Side-chain swaps in an antibody Fv against a FeoA family protein

This site on a FeoA family protein poses a mixed chemical problem. Its strands offer polar backbone groups that need partners once buried, while nonpolar side chains lie close to charged ones. Every structure and binding outcome here is computed, and none comes from an assay.

Target sequence: MSLLESGASAVVESLSFSRDMLQRLLELGIKPGVRFNVVLKNSDFIIKLDENRIAIDKVLCNNIIVSLA

Starting Fv: VH: EVQLVESGGGLVKPGGSLKLSCTASGFTISRYPMSWVRQTPEKRLEWVAFIPAGGINTYYPDTVKGRFTISRDNAENTLYLQMSSLKSEDTAIYYCARLFHGSYDYWGLGTTLTVSS VL: DIQMTQSPSSLSASLGGRVTITCKASQDVFNALAWYQHKPGKGPRLLIHYASTLQPGIPSRFSGSGSGRDYSFSISNLEPEDVATYYCLQGLTLGSFGAGTKLELK

Here is the predicted structure of the unmutated complex.
């Protein structure tokens, strides 16, 4: 995920995290099969997921596995 | 038509090395997470290497970490598995697989690695 | 790591019959669960993803259900080509497979 550019679209495929962080991401609606758009890429990733905007720490984005299809 | 074709399997002695290749057609390999999954003689399936679509992080289970390296050549649309310090328990059929919609939706026919003295 | 407990390890059933295979995850996998068919000399074939969604081209006699930690897979109207080993996979994290179920015909 961390290599996505602003305006890119992707699908969440897998989450490589410990149990606690995994649960937090799932509570935000970040789970396998979810489609999102990158709104802004700076110190954090701002993504649009359905009608919501979510800020995700850039370090965490390294372990959110996505497809670009 | 999506196709994945593995090659490079063979017979290797313990401690040896081998590199597997998987050529993809019908899709662009860099747009999908890709994995190597093996089937053991006991008929268990287990992933052994994983590479994200645009990412540079690679992932391995503890059983192969430090011995296996997954890589891809986007220009050749080809996935690789470099294996070293091979053990008898690495004997398996090795498949490359594409991850899409949370599942491995396309697999190759497999290539067989046998590690034996 | 998420462990998948698949039952039974083998089944024997008659043509035209119905079988059910189960997988239990060590934690909730939020329907990120797939079912595969594997025959010798071929790669595994994806049948069902997201617990219950049938892949294009897969006959409707294959079905999946479940949620949370508990998932089921069924084949109705068994045909000779259904002789295979079947596996579940959790896809929430970097996947783990069930141990497999070998299906044979009586």

Heavy-chain residues carry H:, light-chain residues L:, and target residues no prefix. Numbering runs sequentially along each chain. Each variant is built on, and compared with, the incumbent, the best design so far.

(1) H:F100Y adds a hydroxyl to a CDR-H3 ring that rests on A69. Predicted binding is about the same, and the starting design remains the incumbent. The tyrosine only grazes E13 and S67, and its hydroxyl finds no partner on the target.

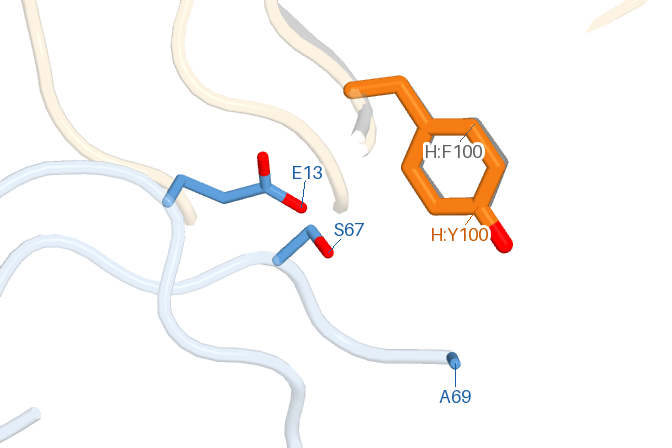
H:F100Y near E13, S67 and A69, with the old side chain gray, the new one orange and target residues blue. Only one of the repeated predictions is pictured each time, with dashes for its possible hydrogen bonds; the text follows the consensus of the predictions, so the two can differ.

(2) H:Y32V shrinks a CDR-H1 residue that also lies against A69. The swap is expected to be neutral and is set aside. Valine meets S67 instead, and H:R31 moves a hydrogen bond from the backbone of L68 to that of A69. The ring appears dispensable.

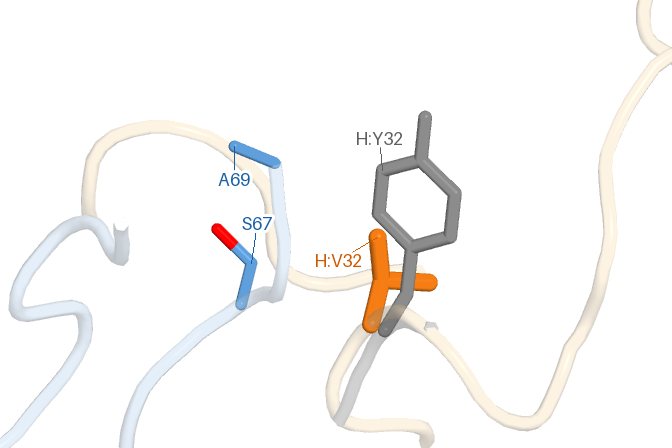
H:Y32V with S67 and A69.

(3) H:P33S/L:A32Q replaces a CDR-H1 proline touching E13, I65, V66 and S67, and a CDR-L1 alanine touching P32. The variant is predicted to bind worse and is dropped. It yields no reliable pose. Both swaps put polar groups at packing positions, but their effects cannot be separated.

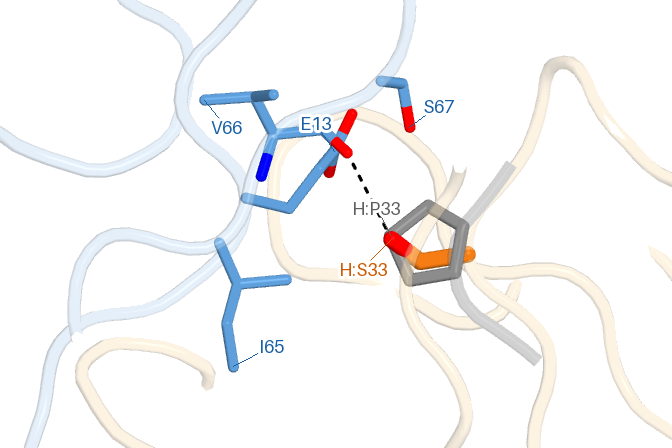
H:P33S with E13, I65, V66 and S67.

(4) H:I56V trims a CDR-H2 side chain that brushes L3. Predicted binding hardly moves, and the incumbent stays. Valine makes no lasting contact, so the missing carbon probably contributed little.

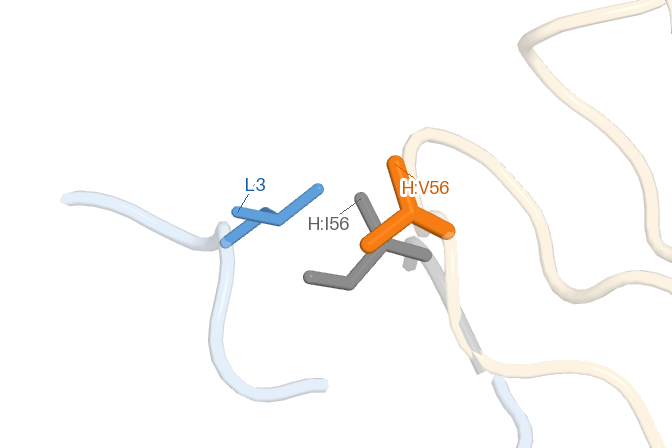
H:I56V beside L3.

(5) H:G102N/L:L94N alters a CDR-H3 glycine whose backbone bonds to E13, and a CDR-L3 leucine that packs against S16 and bonds through its backbone to S14. The pair is expected to hurt and is discarded. With no dependable pose, the contacts cannot show which asparagine is responsible.

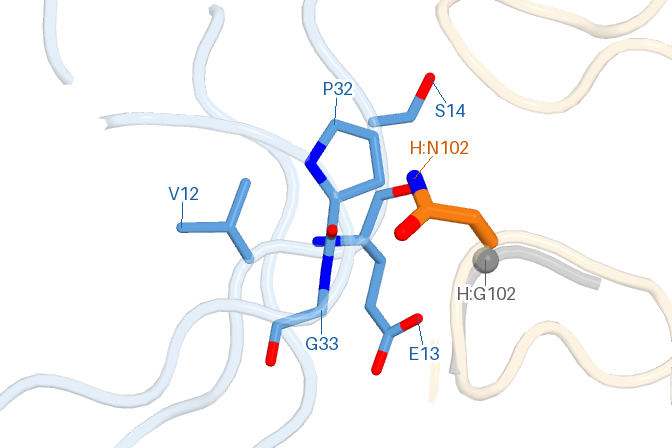
H:G102N, laid onto the earlier design's pose, with V12, E13, S14, P32 and G33.

(6) L:A32I enlarges the alanine facing P32. This variant is predicted to bind better and becomes the incumbent. Isoleucine keeps that contact, while L:Y50 loses its hold on P32 and G33. A larger aliphatic group plausibly covers the nonpolar proline ring more fully.

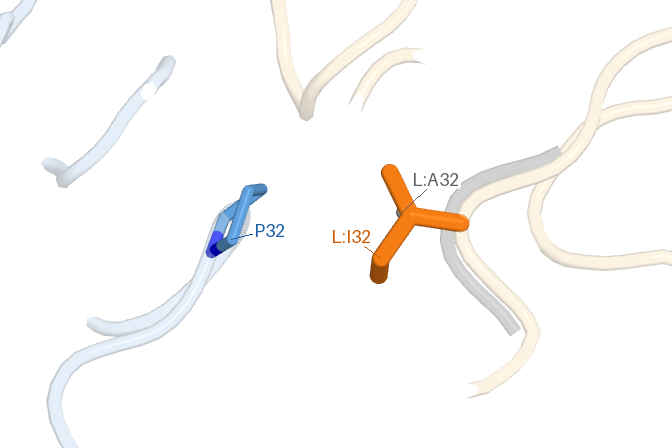
L:A32I against P32.

(7) L:L92G removes a CDR-L3 side chain nestled among L22, L26 and P32, at a position whose backbone bonds to S14 and L15. The swap is expected to hurt severely and is rejected. Glycine holds no stable contact, and H:Y59 loses its bonds to N62 and N63. The leucine probably anchors the wider interface.

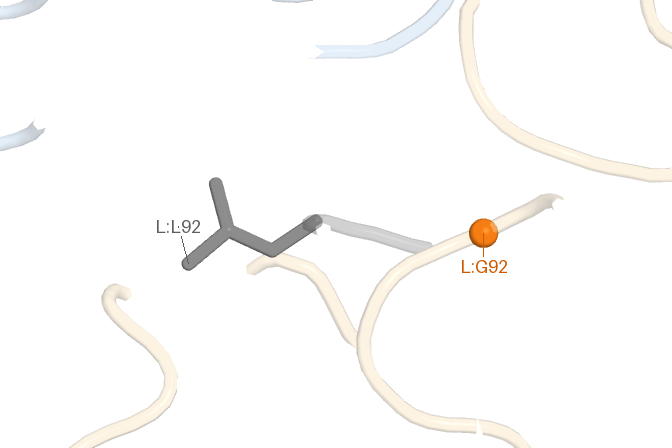
L:L92G, with the old binder laid onto the new pose and no target residue close enough to draw.

(8) H:R31I/L:L94Y replaces a CDR-H1 arginine that packs against and bonds to L68, and the leucine beside S14 and S16. The result is predicted to bind worse and is not kept. Both positions retain their own backbone bonds, and tyrosine adds a bond to S16. However, the arginine's side-chain bond disappears, as does the one from H:Y59 to N63. Neither swap can be blamed alone.

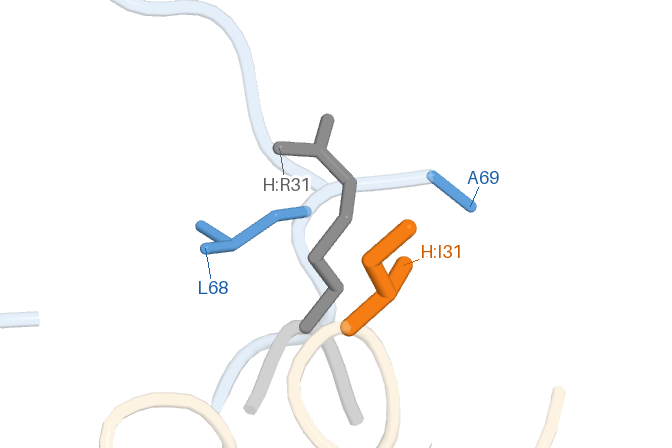
H:R31I with L68 and A69.

(9) L:L92N puts a polar residue of similar size in place of the leucine contacting L22, L26 and P32. It is expected to hurt, so leucine stays. Asparagine touches only L22, the backbone bonds to S14 and L15 vanish, and H:Y59 again releases N62 and N63. Together with the glycine result, this suggests that the patch needs nonpolar bulk.

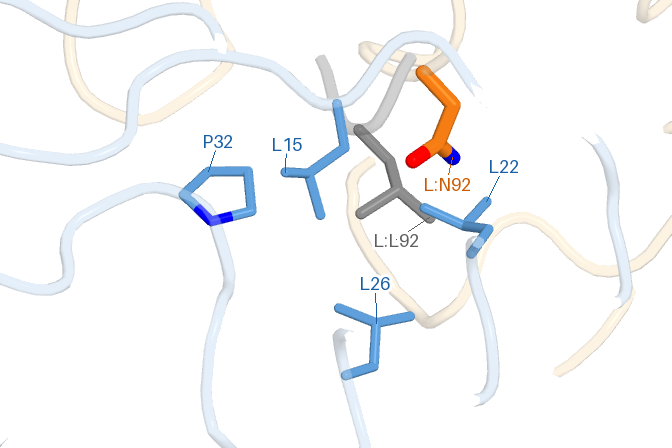
L:L92N with L15, L22, L26 and P32.

(10) L:Y50P replaces a CDR-L2 tyrosine that now only skims P32 and G33. The variant is predicted to bind worse and is dropped. Proline makes no persistent contact, and L:L92 loses its bond to S14. Since the old contact was faint, an altered loop shape may be the cause.

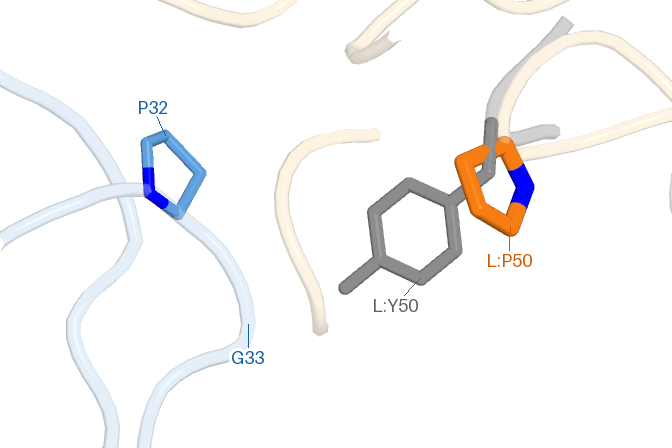
L:Y50P near P32 and G33.

(11) L:I32F puts an aromatic ring where isoleucine meets P32. Predicted binding is far worse, and isoleucine is retained. Phenylalanine reaches both K31 and P32, and the backbone bond to S14 passes from L:L92 to L:T93. The ring may be too large for the space, nudging CDR-L3 aside.

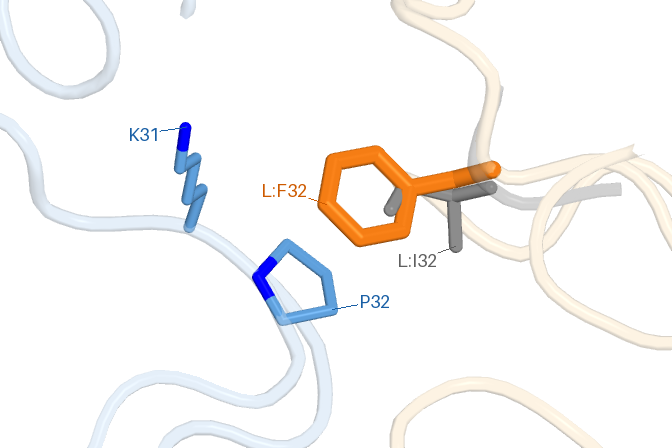
L:I32F with K31 and P32.

(12) H:G55Y/H:F100Y changes a CDR-H2 glycine at the fringe of L3 and the phenylalanine on A69. No real change in binding is expected, and the incumbent stands. H:Y55 finds no lasting partner, while H:Y100 simply preserves the A69 contact.

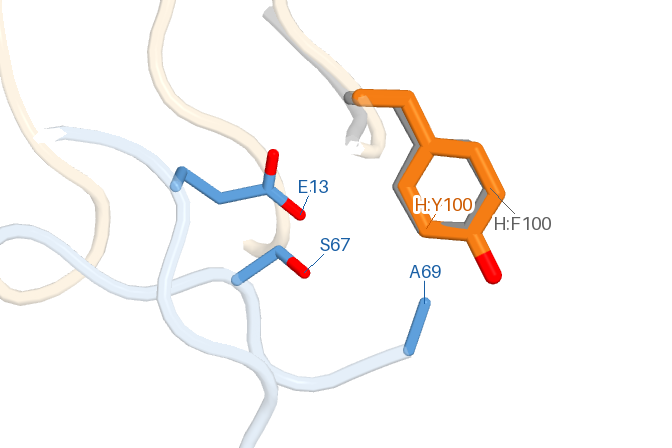
H:F100Y with E13, S67 and A69.

(13) H:P33T/L:T93S replaces the proline lying across E13, I65, V66 and S67, and a CDR-L3 threonine in faint contact with S14, L15 and F17. The pair is expected to help and becomes the incumbent. The new hydroxyls bond to the target backbone, H:T33 at V66 and L:S93 at L15. Unlike proline, H:T33 has a backbone NH, and its main chain bonds to S67. H:A53 also pairs with V66. Better-satisfied backbone groups may explain the gain, though neither swap is tested alone.

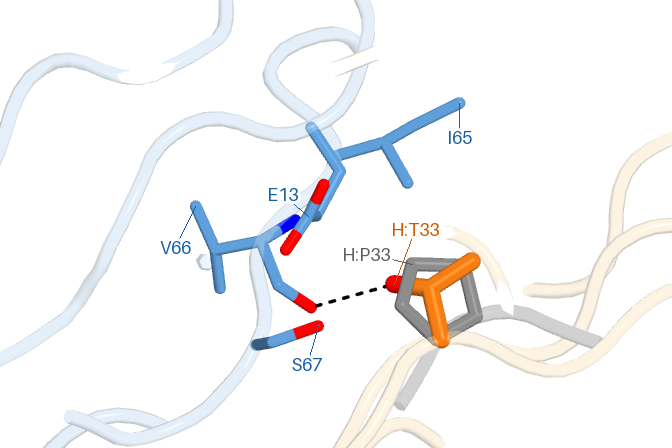
H:P33T with E13, I65, V66 and S67.

(14) H:L99F enlarges a CDR-H3 leucine that packs against E13. The variant is predicted to bind much worse and is rejected. Phenylalanine still touches E13, but H:G102 loses its backbone bond to that residue. Crowding of the loop is plausible, although the contacts alone do not account for so large a drop.

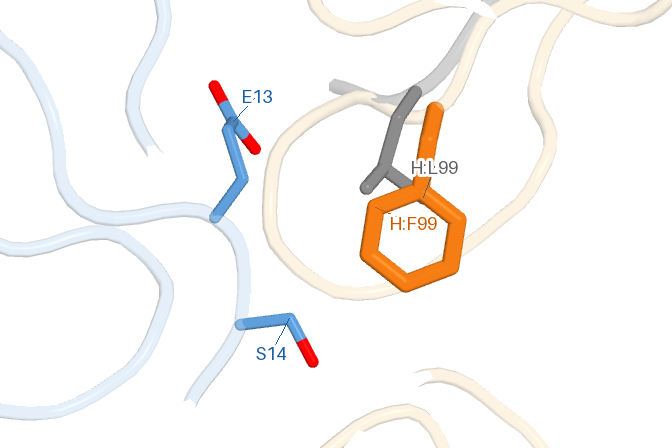
H:L99F with E13 and S14.

(15) H:F100Y is applied to the current incumbent, where the phenylalanine only grazes E13. Predicted binding is essentially unchanged, and the swap is left out. Tyrosine is just as loosely engaged, consistent with a peripheral position.

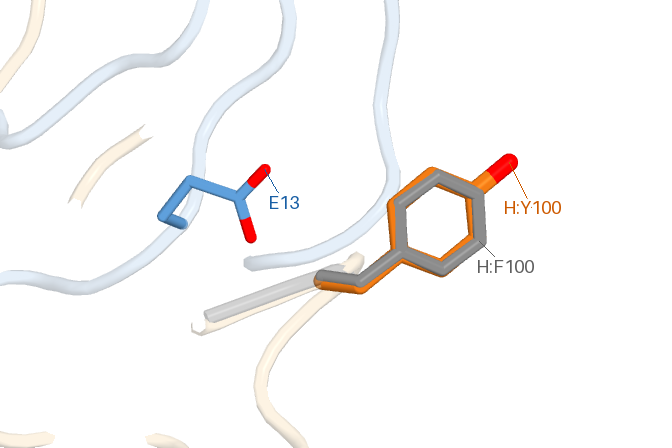
H:F100Y near E13.

(16) H:Y32F removes the hydroxyl from a ring now in slight contact with S67. The swap is expected neither to help nor to hurt, and is not adopted. Phenylalanine keeps the faint contact. Elsewhere, L:Y50 gains a bond to K31 and H:H101 leaves V11. As with valine, side-chain identity seems to matter little here.

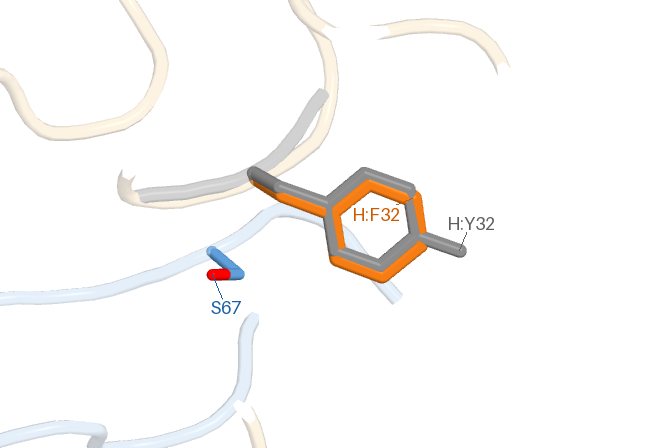
H:Y32F beside S67.

(17) L:G91Y adds a ring to a CDR-L3 glycine that lightly touches E13, S14 and P32. This variant is predicted to bind better and takes over as the incumbent. Tyrosine packs against P32 without disturbing other contacts. It probably fills vacant space, and aromatic faces generally pair well with proline.

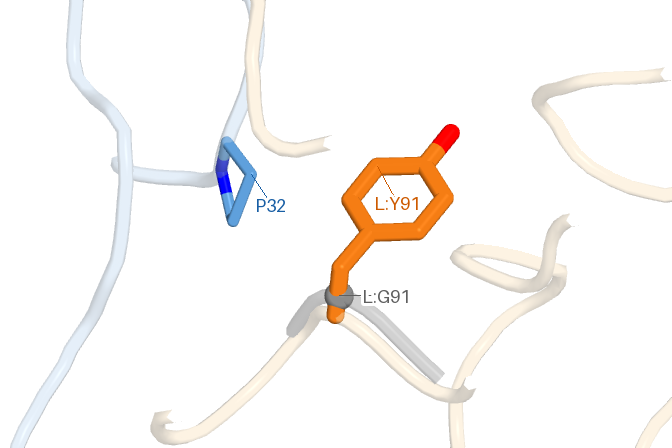
L:G91Y against P32.

(18) H:G102R places a long, positive side chain on the glycine whose backbone bonds to E13. Predicted binding stays level, so the incumbent is kept. Arginine only brushes E13 and forms no salt bridge. The backbone bond is lost, but a new one from H:L99 to S67 may compensate.

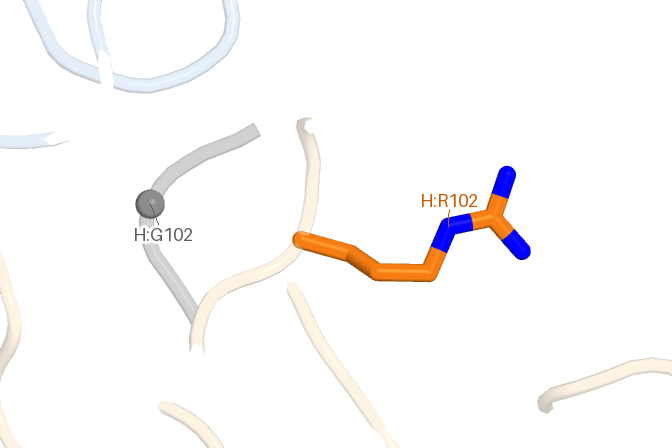
H:G102R, with the old binder laid onto the new pose and no target residue near enough to draw.

The best design is variant 17, which carries H:P33T, L:A32I, L:G91Y and L:T93S. It is predicted to bind far better than the starting Fv, and its interface is modelled with confidence.

Final Fv: VH: EVQLVESGGGLVKPGGSLKLSCTASGFTISRYTMSWVRQTPEKRLEWVAFIPAGGINTYYPDTVKGRFTISRDNAENTLYLQMSSLKSEDTAIYYCARLFHGSYDYWGLGTTLTVSS VL: DIQMTQSPSSLSASLGGRVTITCKASQDVFNILAWYQHKPGKGPRLLIHYASTLQPGIPSRFSGSGSGRDYSFSISNLEPEDVATYYCLQYLSLGSFGAGTKLELK

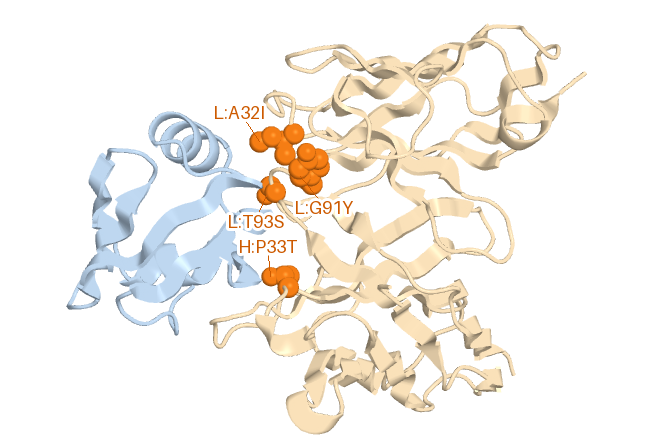
The final complex, with the target pale blue, the binder pale orange and side chains that differ from the start as orange spheres.

The predictions favor a binder that covers the target's nonpolar patch and hydrogen-bonds to its exposed backbone. On the light chain, they favor leucine at L:92 against L22 and L26, with a mid-sized aliphatic residue at L:32 and tyrosine at L:91 packed around P32. Small hydroxyl residues at H:33 and L:93, favored as a pair, reach the backbone at V66 and L15. The binder's own backbone adds bonds from H:R31 to L68, H:A53 to V66, H:H101 to E13, L:L92 to L15 and L:L94 to S14. Leucine is preferred at H:99, beside E13.

The swaps tried at H:32, H:56 and H:100 offer no predicted gain. The predictions argue against proline at L:50, and most strongly against stripping the side chain from L:92 or placing phenylalanine at L:32 or H:99. Asparagine at L:92 is also disfavored. Added bulk is expected to help only where the interface appears to have room for it.